Substitutions in a nanobody against a DUF721 domain-containing protein

The target was a DUF721 domain-containing protein from Endomicrobiia, possibly a single domain of it.

Target sequence: MSWTRSKEIISLLKNRLGLNEDFFAVRKIWEKEIGIDSIEISGYKSGTIFAQTESSAASFELTVRKEEIIKKLNQYIGNSKIKNIKVKIK

Starting nanobody, numbered sequentially along the chain: EVQLVESGGGLVQAGESLRLSCAASGSISNIKTMGWYRQPPGKQREGVAAILKDGRLIYAESVKGRFAISKANAKNTVYLQMNSLRPEDTAVYYCKVVDRGTGYWGQGTQVTVSS

The two are predicted to dock like this:
Amino acid sequence: MSWTRSKEIISLLKNRLGLNEDFFAVRKIWEKEIGIDSIEISGYKSGTIFAQTESSAASFELTVRKEEIIKKLNQYIGNSKIKNIKVKIK
Amino acid sequence: EVQLVESGGGLVQAGESLRLSCAASGSISNIKTMGWYRQPPGKQREGVAAILKDGRLIYAESVKGRFAISKANAKNTVYLQMNSLRPEDTAVYYCKVVDRGTGYWGQGTQVTVSS
């Protein structure tokens, strides 16, 4: 398998899992600017951020701040691709 | 830096009411959200009620219809009216505000509801 073909296969797998370049950009901005402790960003696909937490308080805060956070993230990304955030308490 | 002071906690009987206050002071420039959280004994902290910047109110299901959040903008103060209190409402109650993306917490006020 050539280097280029292996990189393409990895990229396709990452996209299917919501682990593409947009996901990593979103996660980086989230960690830097949003500051909700105990939330792990687990994916990004079709305009939806997927988040997980063990904290009911963090889940509540995310729900309270959902629209603010989406607006802020889209401002940093320079577009309006992010539409929603779904949070699961694990 | 924002500093928060909660007050109004105490010991009450089931069915009674309490009103909590949270006064914000310091370098306040752009508070987007004010809210209340609580930590019951031996349990993790949970959200109770919040006021969004646009005035919308959000409540945890367990307190809907019994608790009411409000604010006095001129005093940078948020209130939590807690009616029909139950023993399971026993917790340390914390005020939180978000200013410029940073969350600030109060030190907490104890609420104890005996049966």

Nothing was measured in the lab: the structures and the effect of each substitution were all computed predictions.

1. G101E, in the nanobody's CDR3, left predicted affinity about where it started. Gly101 had only brushed the target's Glu33, Ile34, Arg65 and Lys72, and the glutamate found no lasting partner. A carboxylate might have paired with the arginine or the lysine, but no such salt bridge appeared. Elsewhere, the binder's Ile58 came to rest against the target's Thr63, with no evident net benefit. The starting design remained the baseline.

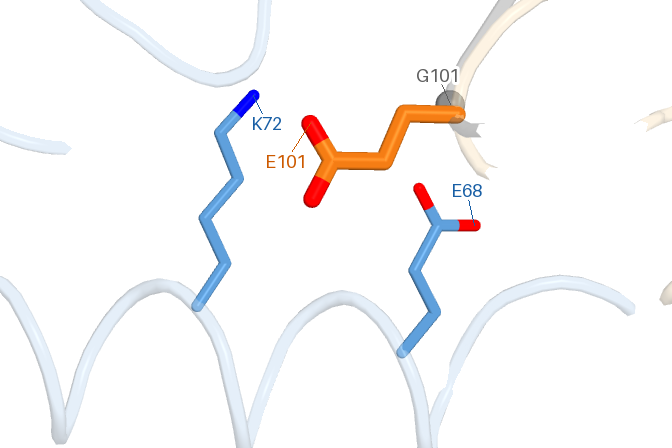
G101E, with the old binder laid onto the new pose, showing the old side chain in gray, the new one in orange and the target's Glu68 and Lys72 in blue. The close-ups each come from a single predicted structure, whose polar contacts are dashed; the text goes by what most predictions agree on, which may be fewer bonds.

2. K32L, in CDR1, gave a higher predicted affinity. Lys32 had lain against Glu68, on a helical part of the target, without forming a salt bridge, and leucine kept that contact. The lysine's charge was probably contributing little, and a compact aliphatic side chain may have sat more comfortably against the methylene groups of the glutamate. The binder's Ile58 also picked up the target's Thr63, though the same contact had accompanied no gain in the first variant. Leu32 was carried into the baseline.

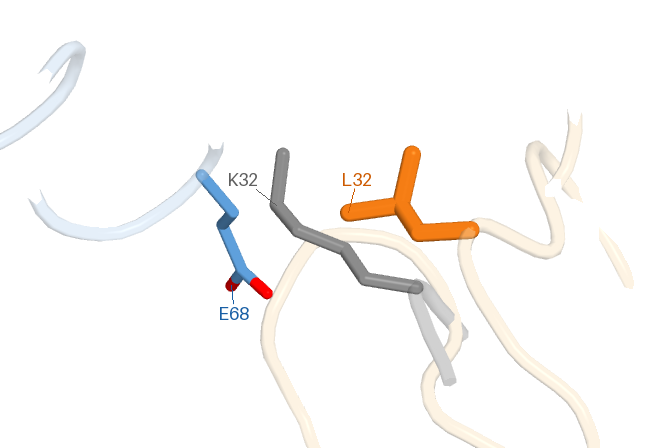
K32L beside the target's Glu68.

3. With V98Q, in CDR3, predicted affinity rose. Valine had scarcely reached the target's Arg65 and Glu68, whereas the longer glutamine lay against Arg65. Extra reach and a neutral, polar end plausibly suited this charged stretch of helix, although no hydrogen bond was seen. The contact between the binder's Ile58 and the target's Thr63 disappeared again, which did not prevent the gain. This variant became the baseline.

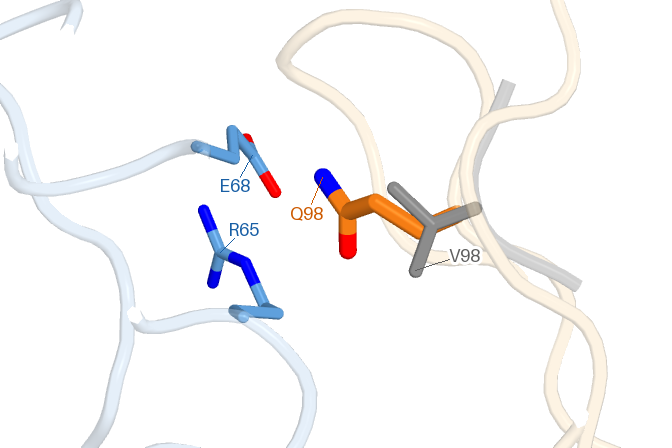
V98Q with Arg65 and Glu68 of the target.

4. L52T, in CDR2, made no appreciable difference to predicted affinity. In the baseline, Leu52 only grazed the target's Val64, and threonine did likewise. With so little contact at stake, trading a hydrophobic side chain for a smaller, more polar one apparently cost nothing and added nothing. Leu52 was kept.

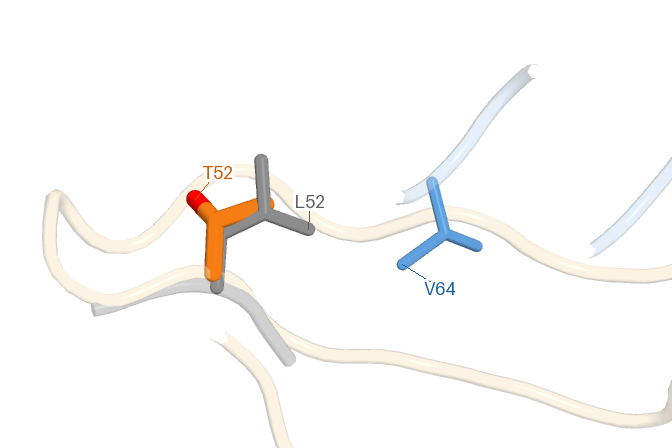
L52T and the target's Val64.

5. Predicted affinity was essentially unchanged by R100P, in CDR3. Arg100 had made only glancing contact with the target's Glu68, despite their opposite charges. With proline in its place, the binder's backbone at this position formed a hydrogen bond to the target's Lys72. Such a bond has to compete with water, which may be why it brought no net advantage. The baseline retained Arg100.

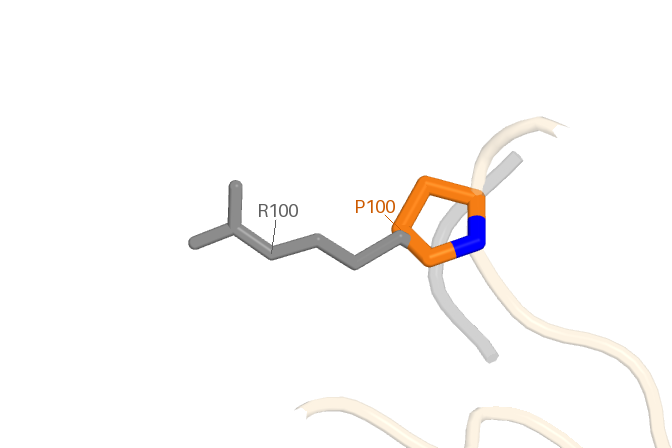
R100P, with no target residue close enough to be drawn.

6. R100Y, at the same CDR3 position, lowered predicted affinity. The arginine's marginal contact with the target's Glu68 gave way to an equally marginal one between the tyrosine and the target's Lys72. Loss of positive charge was an unlikely cause, since proline had removed it without penalty. The bulky ring may have been awkward for the loop, but the contacts did not explain the drop. The substitution was discarded.

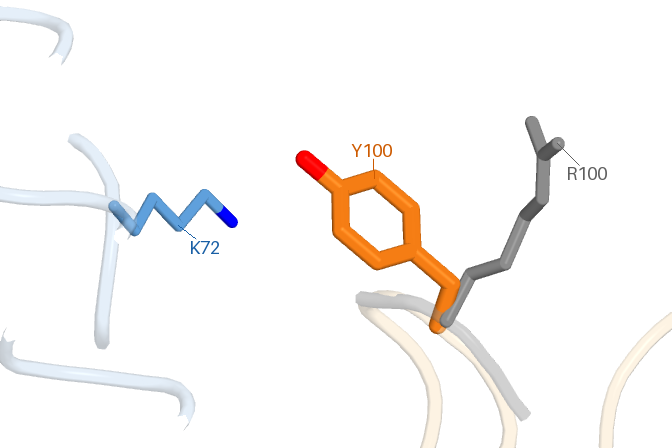
R100Y near Lys72 of the target.

7. The CDR1 variant L32F had a lower predicted affinity than the baseline. Phenylalanine rested against the target's Glu68, just as leucine and lysine had, so the identity of the partner did not distinguish them. Hydrophobicity alone was evidently not enough, and a rigid, flat ring may have fitted this spot less well than a branched aliphatic chain. Leu32 stayed.

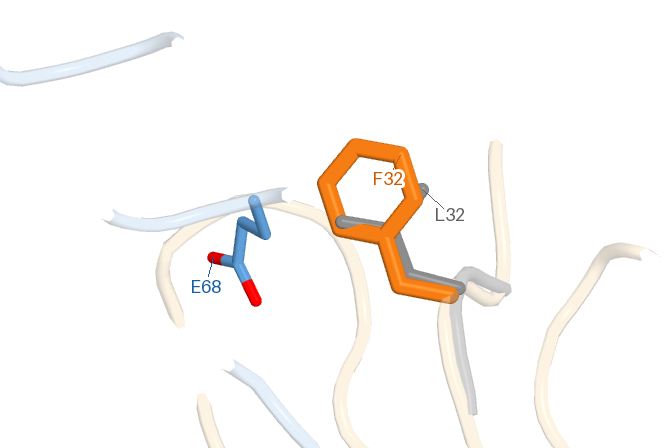
L32F next to the target's Glu68.

8. K96H, in CDR3, sent predicted affinity far lower. Lys96 had formed a salt bridge with the target's Glu61, while also lying near the like charge of the target's Arg65. Histidine, shorter and mostly uncharged at neutral pH, held no consistent contact with the target. The size of the loss suggested that the salt bridge was an anchor of the interface, worth much more than any relief from repulsion by the arginine. The baseline kept Lys96.

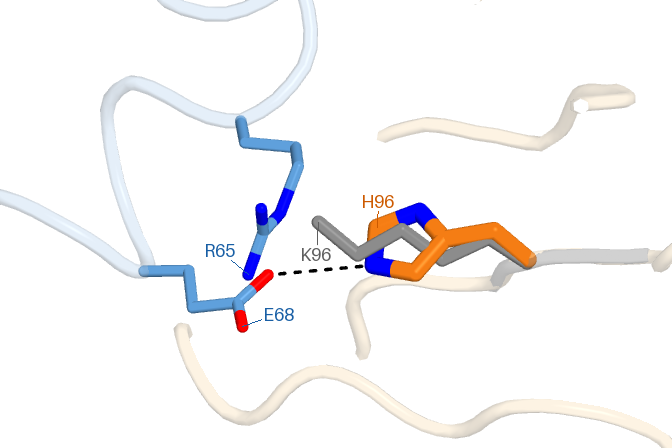
K96H, with the old binder laid onto the new pose and the target's Arg65 and Glu68 drawn.

9. After R56K, in CDR2, predicted affinity held steady. Arg56 had made a salt bridge with the target's Glu67, and lysine, despite carrying the same charge, did not settle on any target residue. At the same time, the binder's Asp54 ceased to lie close to that glutamate. Losing an attraction and a repulsion together may have roughly cancelled out, or this salt bridge may simply have mattered less than the one made by the binder's Lys96. Arg56 was retained.

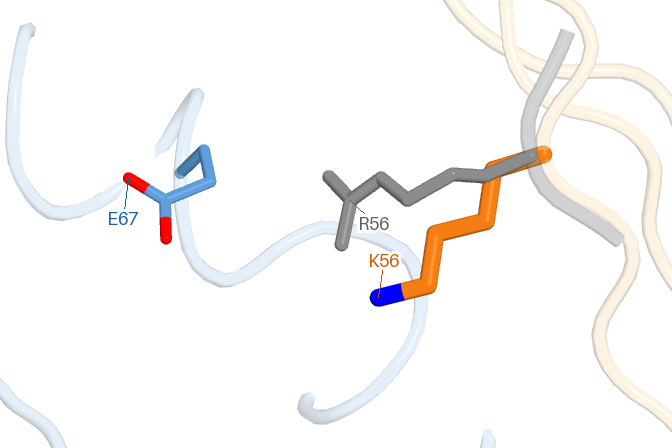
R56K and Glu67 of the target.

10. I58F, in CDR2, raised predicted affinity. Isoleucine had sat against the target's Phe60 and Val64, and phenylalanine kept those contacts while extending to Thr63. These target residues lay together on a helical face and offered a largely nonpolar patch, which the broad ring probably covered more fully. The close approach of the binder's Asp54 to the target's Glu67 also disappeared, this time with the neighbouring salt bridge intact, and that may have contributed. Phe58 joined Leu32 and Gln98 in the baseline.

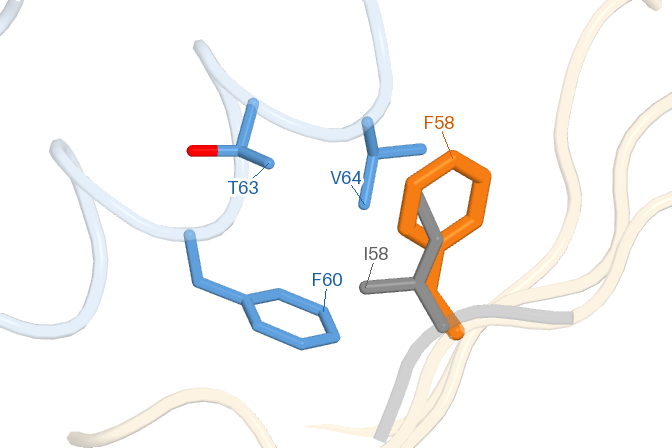
I58F with the target's Phe60, Thr63 and Val64.

11. T33S, in CDR1, was neutral for predicted affinity. Thr33 had leaned on the target's Val64, and serine, lacking the methyl group, made only a faint contact with it. That small piece of nonpolar packing therefore seemed to contribute little. The baseline continued with Thr33.

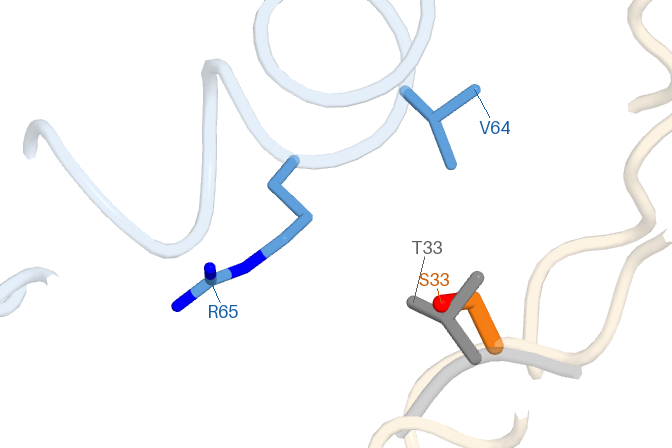
T33S alongside Val64 and Arg65 of the target.

12. R100K, in CDR3, produced about the same predicted affinity as the baseline. Lysine preserved the positive charge and, like arginine, only skimmed the target's Glu68. Neither formed a salt bridge, so the form of the basic group presumably had little to act on. The substitution was not adopted.

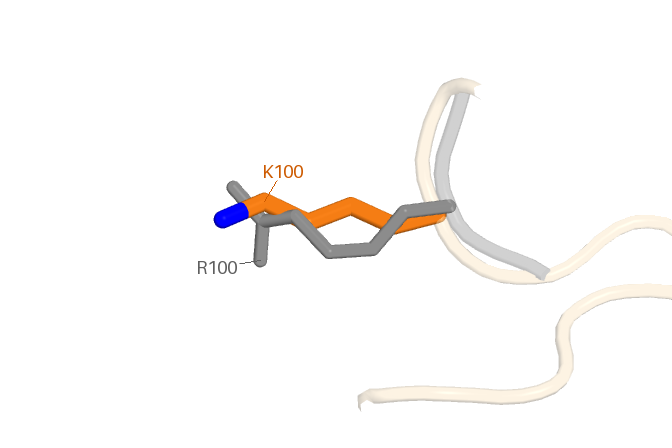
R100K, shown without target residues because none lay near enough.

13. The CDR3 substitution R100T did not noticeably shift predicted affinity. Threonine made light contact with the target's Glu68, as arginine had, and also with its Lys72. Together with the proline and lysine variants, this suggested a peripheral position that needed neither length nor charge, although it had not tolerated tyrosine. Arg100 remained in place.

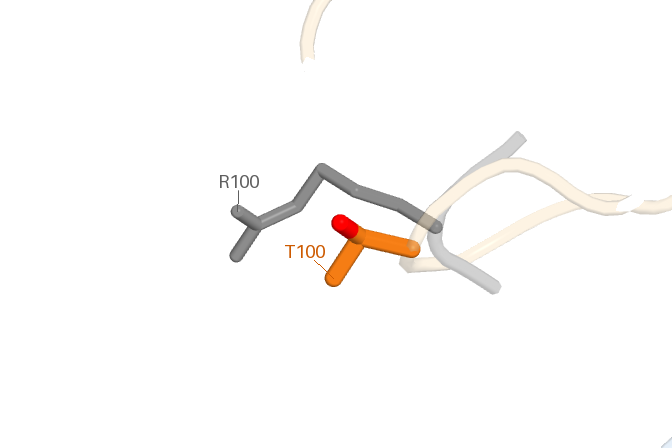
R100T, with no target residue within drawing range.

14. Predicted affinity fell with T33W, in CDR1. Where threonine had rested only on the target's Val64, tryptophan spread across Glu61, Val64 and Arg65. However, the binder's Gln98 lost its contact with that arginine, and the binder's Lys96 no longer lay near it. The latter change should, if anything, have eased repulsion, so a likelier cause was that the large indole crowded the site and disrupted the packing gained with V98Q. Since serine had been tolerated, the position seemed to favor a small side chain. Thr33 was kept.

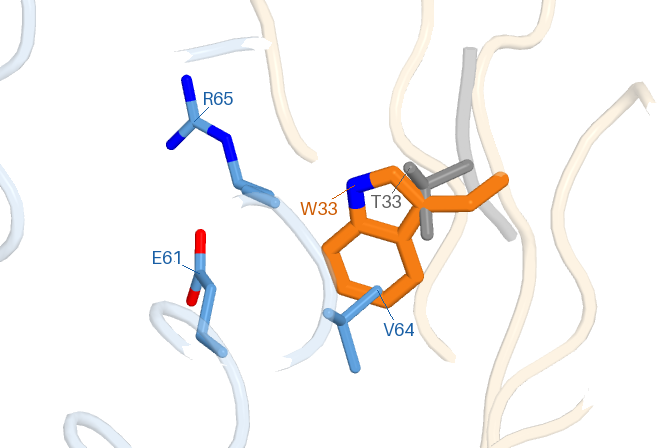
T33W with the target's Glu61, Val64 and Arg65.

15. F58M, in CDR2, resulted in lower predicted affinity. Methionine still reached the target's Thr63 and Val64 but lost Phe60. Of the side chains tried here, only phenylalanine had spanned this whole patch in these comparisons, and only it could offer a ring to the target's ring. Its aromatic surface and rigidity probably mattered more than hydrophobic character alone. The baseline retained Phe58.

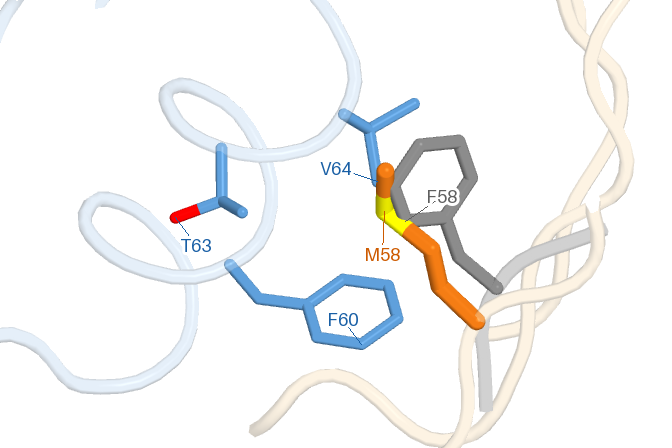
F58M beside Phe60, Thr63 and Val64 of the target.

16. L52T, tried again on a baseline that now included Phe58, left predicted affinity effectively the same. Both leucine and threonine once more stayed at the fringe of the target's Val64. The larger side chain elsewhere in CDR2 had apparently not made the binder's position 52 any more important. Leu52 stayed.

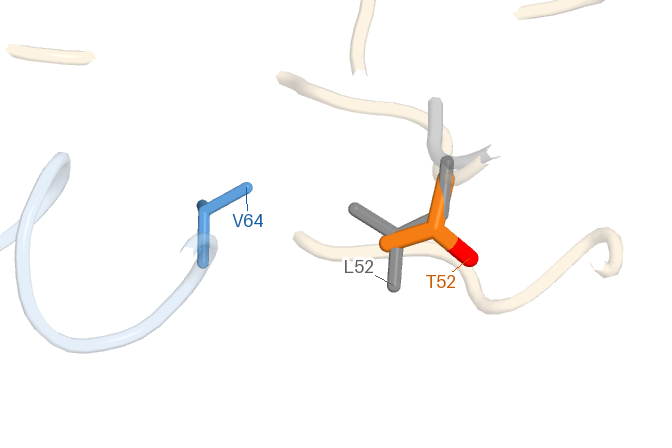
L52T near the target's Val64.

17. With G101Q, in CDR3, predicted affinity remained level with the baseline. Glycine had been only just in contact with the target's Lys72, and glutamine lay properly against it. Any benefit may have been offset by the cost of ordering long, flexible side chains. As with R100P, a new contact with this lysine brought no gain, and Gly101 was kept.

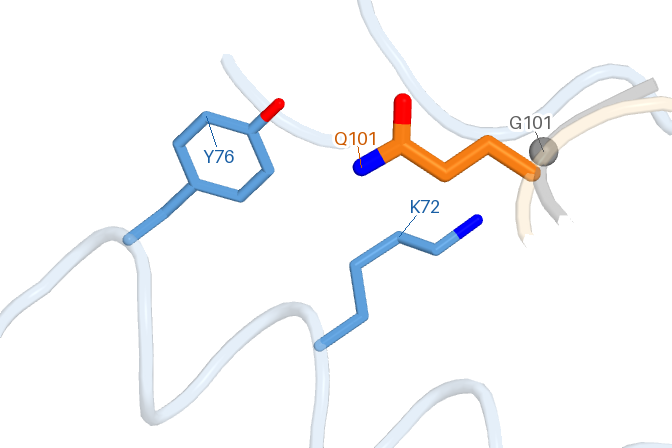
G101Q with the target's Lys72 and Tyr76.

The best design overall carried K32L, V98Q and I58F. Its predicted affinity was far higher than that of the starting nanobody, and its interface was modelled with confidence.

Final sequence: EVQLVESGGGLVQAGESLRLSCAASGSISNILTMGWYRQPPGKQREGVAAILKDGRLFYAESVKGRFAISKANAKNTVYLQMNSLRPEDTAVYYCKVQDRGTGYWGQGTQVTVSS

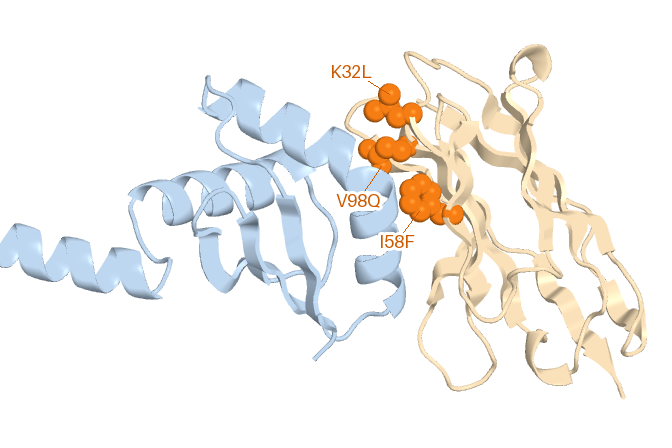
The whole final complex, with the target in pale blue, the binder in pale orange and the side chains that differ from the start as orange spheres.

Taken together, the predictions favored a binder that covered the target's helical patch of Phe60, Thr63 and Val64 while engaging the charged residues beside it. The strongest requirement was the binder's Lys96, whose long, positive side chain paired with the target's Glu61. Beyond that, they favored an aromatic ring at binder position 58 over the nonpolar patch, a glutamine at 98 long enough to reach the target's Arg65, a medium aliphatic side chain at 32 against the target's Glu68, and a small residue at 33 beside the target's Val64.

The binder's framework also formed part of the modelled interface: Tyr37 lay against the target's Ala57 and Phe60, Arg45 against the target's Ala57, and Gln44 hydrogen-bonded to the target's backbone at Glu54 and Ser56. In CDR2, Ala50 met the target's Phe60 and Val64. None of these binder positions was varied, so their preferences remained unknown. The binder's Arg56 paired with the target's Glu67, but lysine served about as well.

The predictions argued most strongly against giving up the binder's Lys96 for histidine. They also disfavored methionine in place of the ring at binder position 58, and the bulky aromatics tried at 32, 33 and 100, even where these touched more of the target. The other substitutions at the binder's peripheral positions 52, 100 and 101 offered no predicted gain.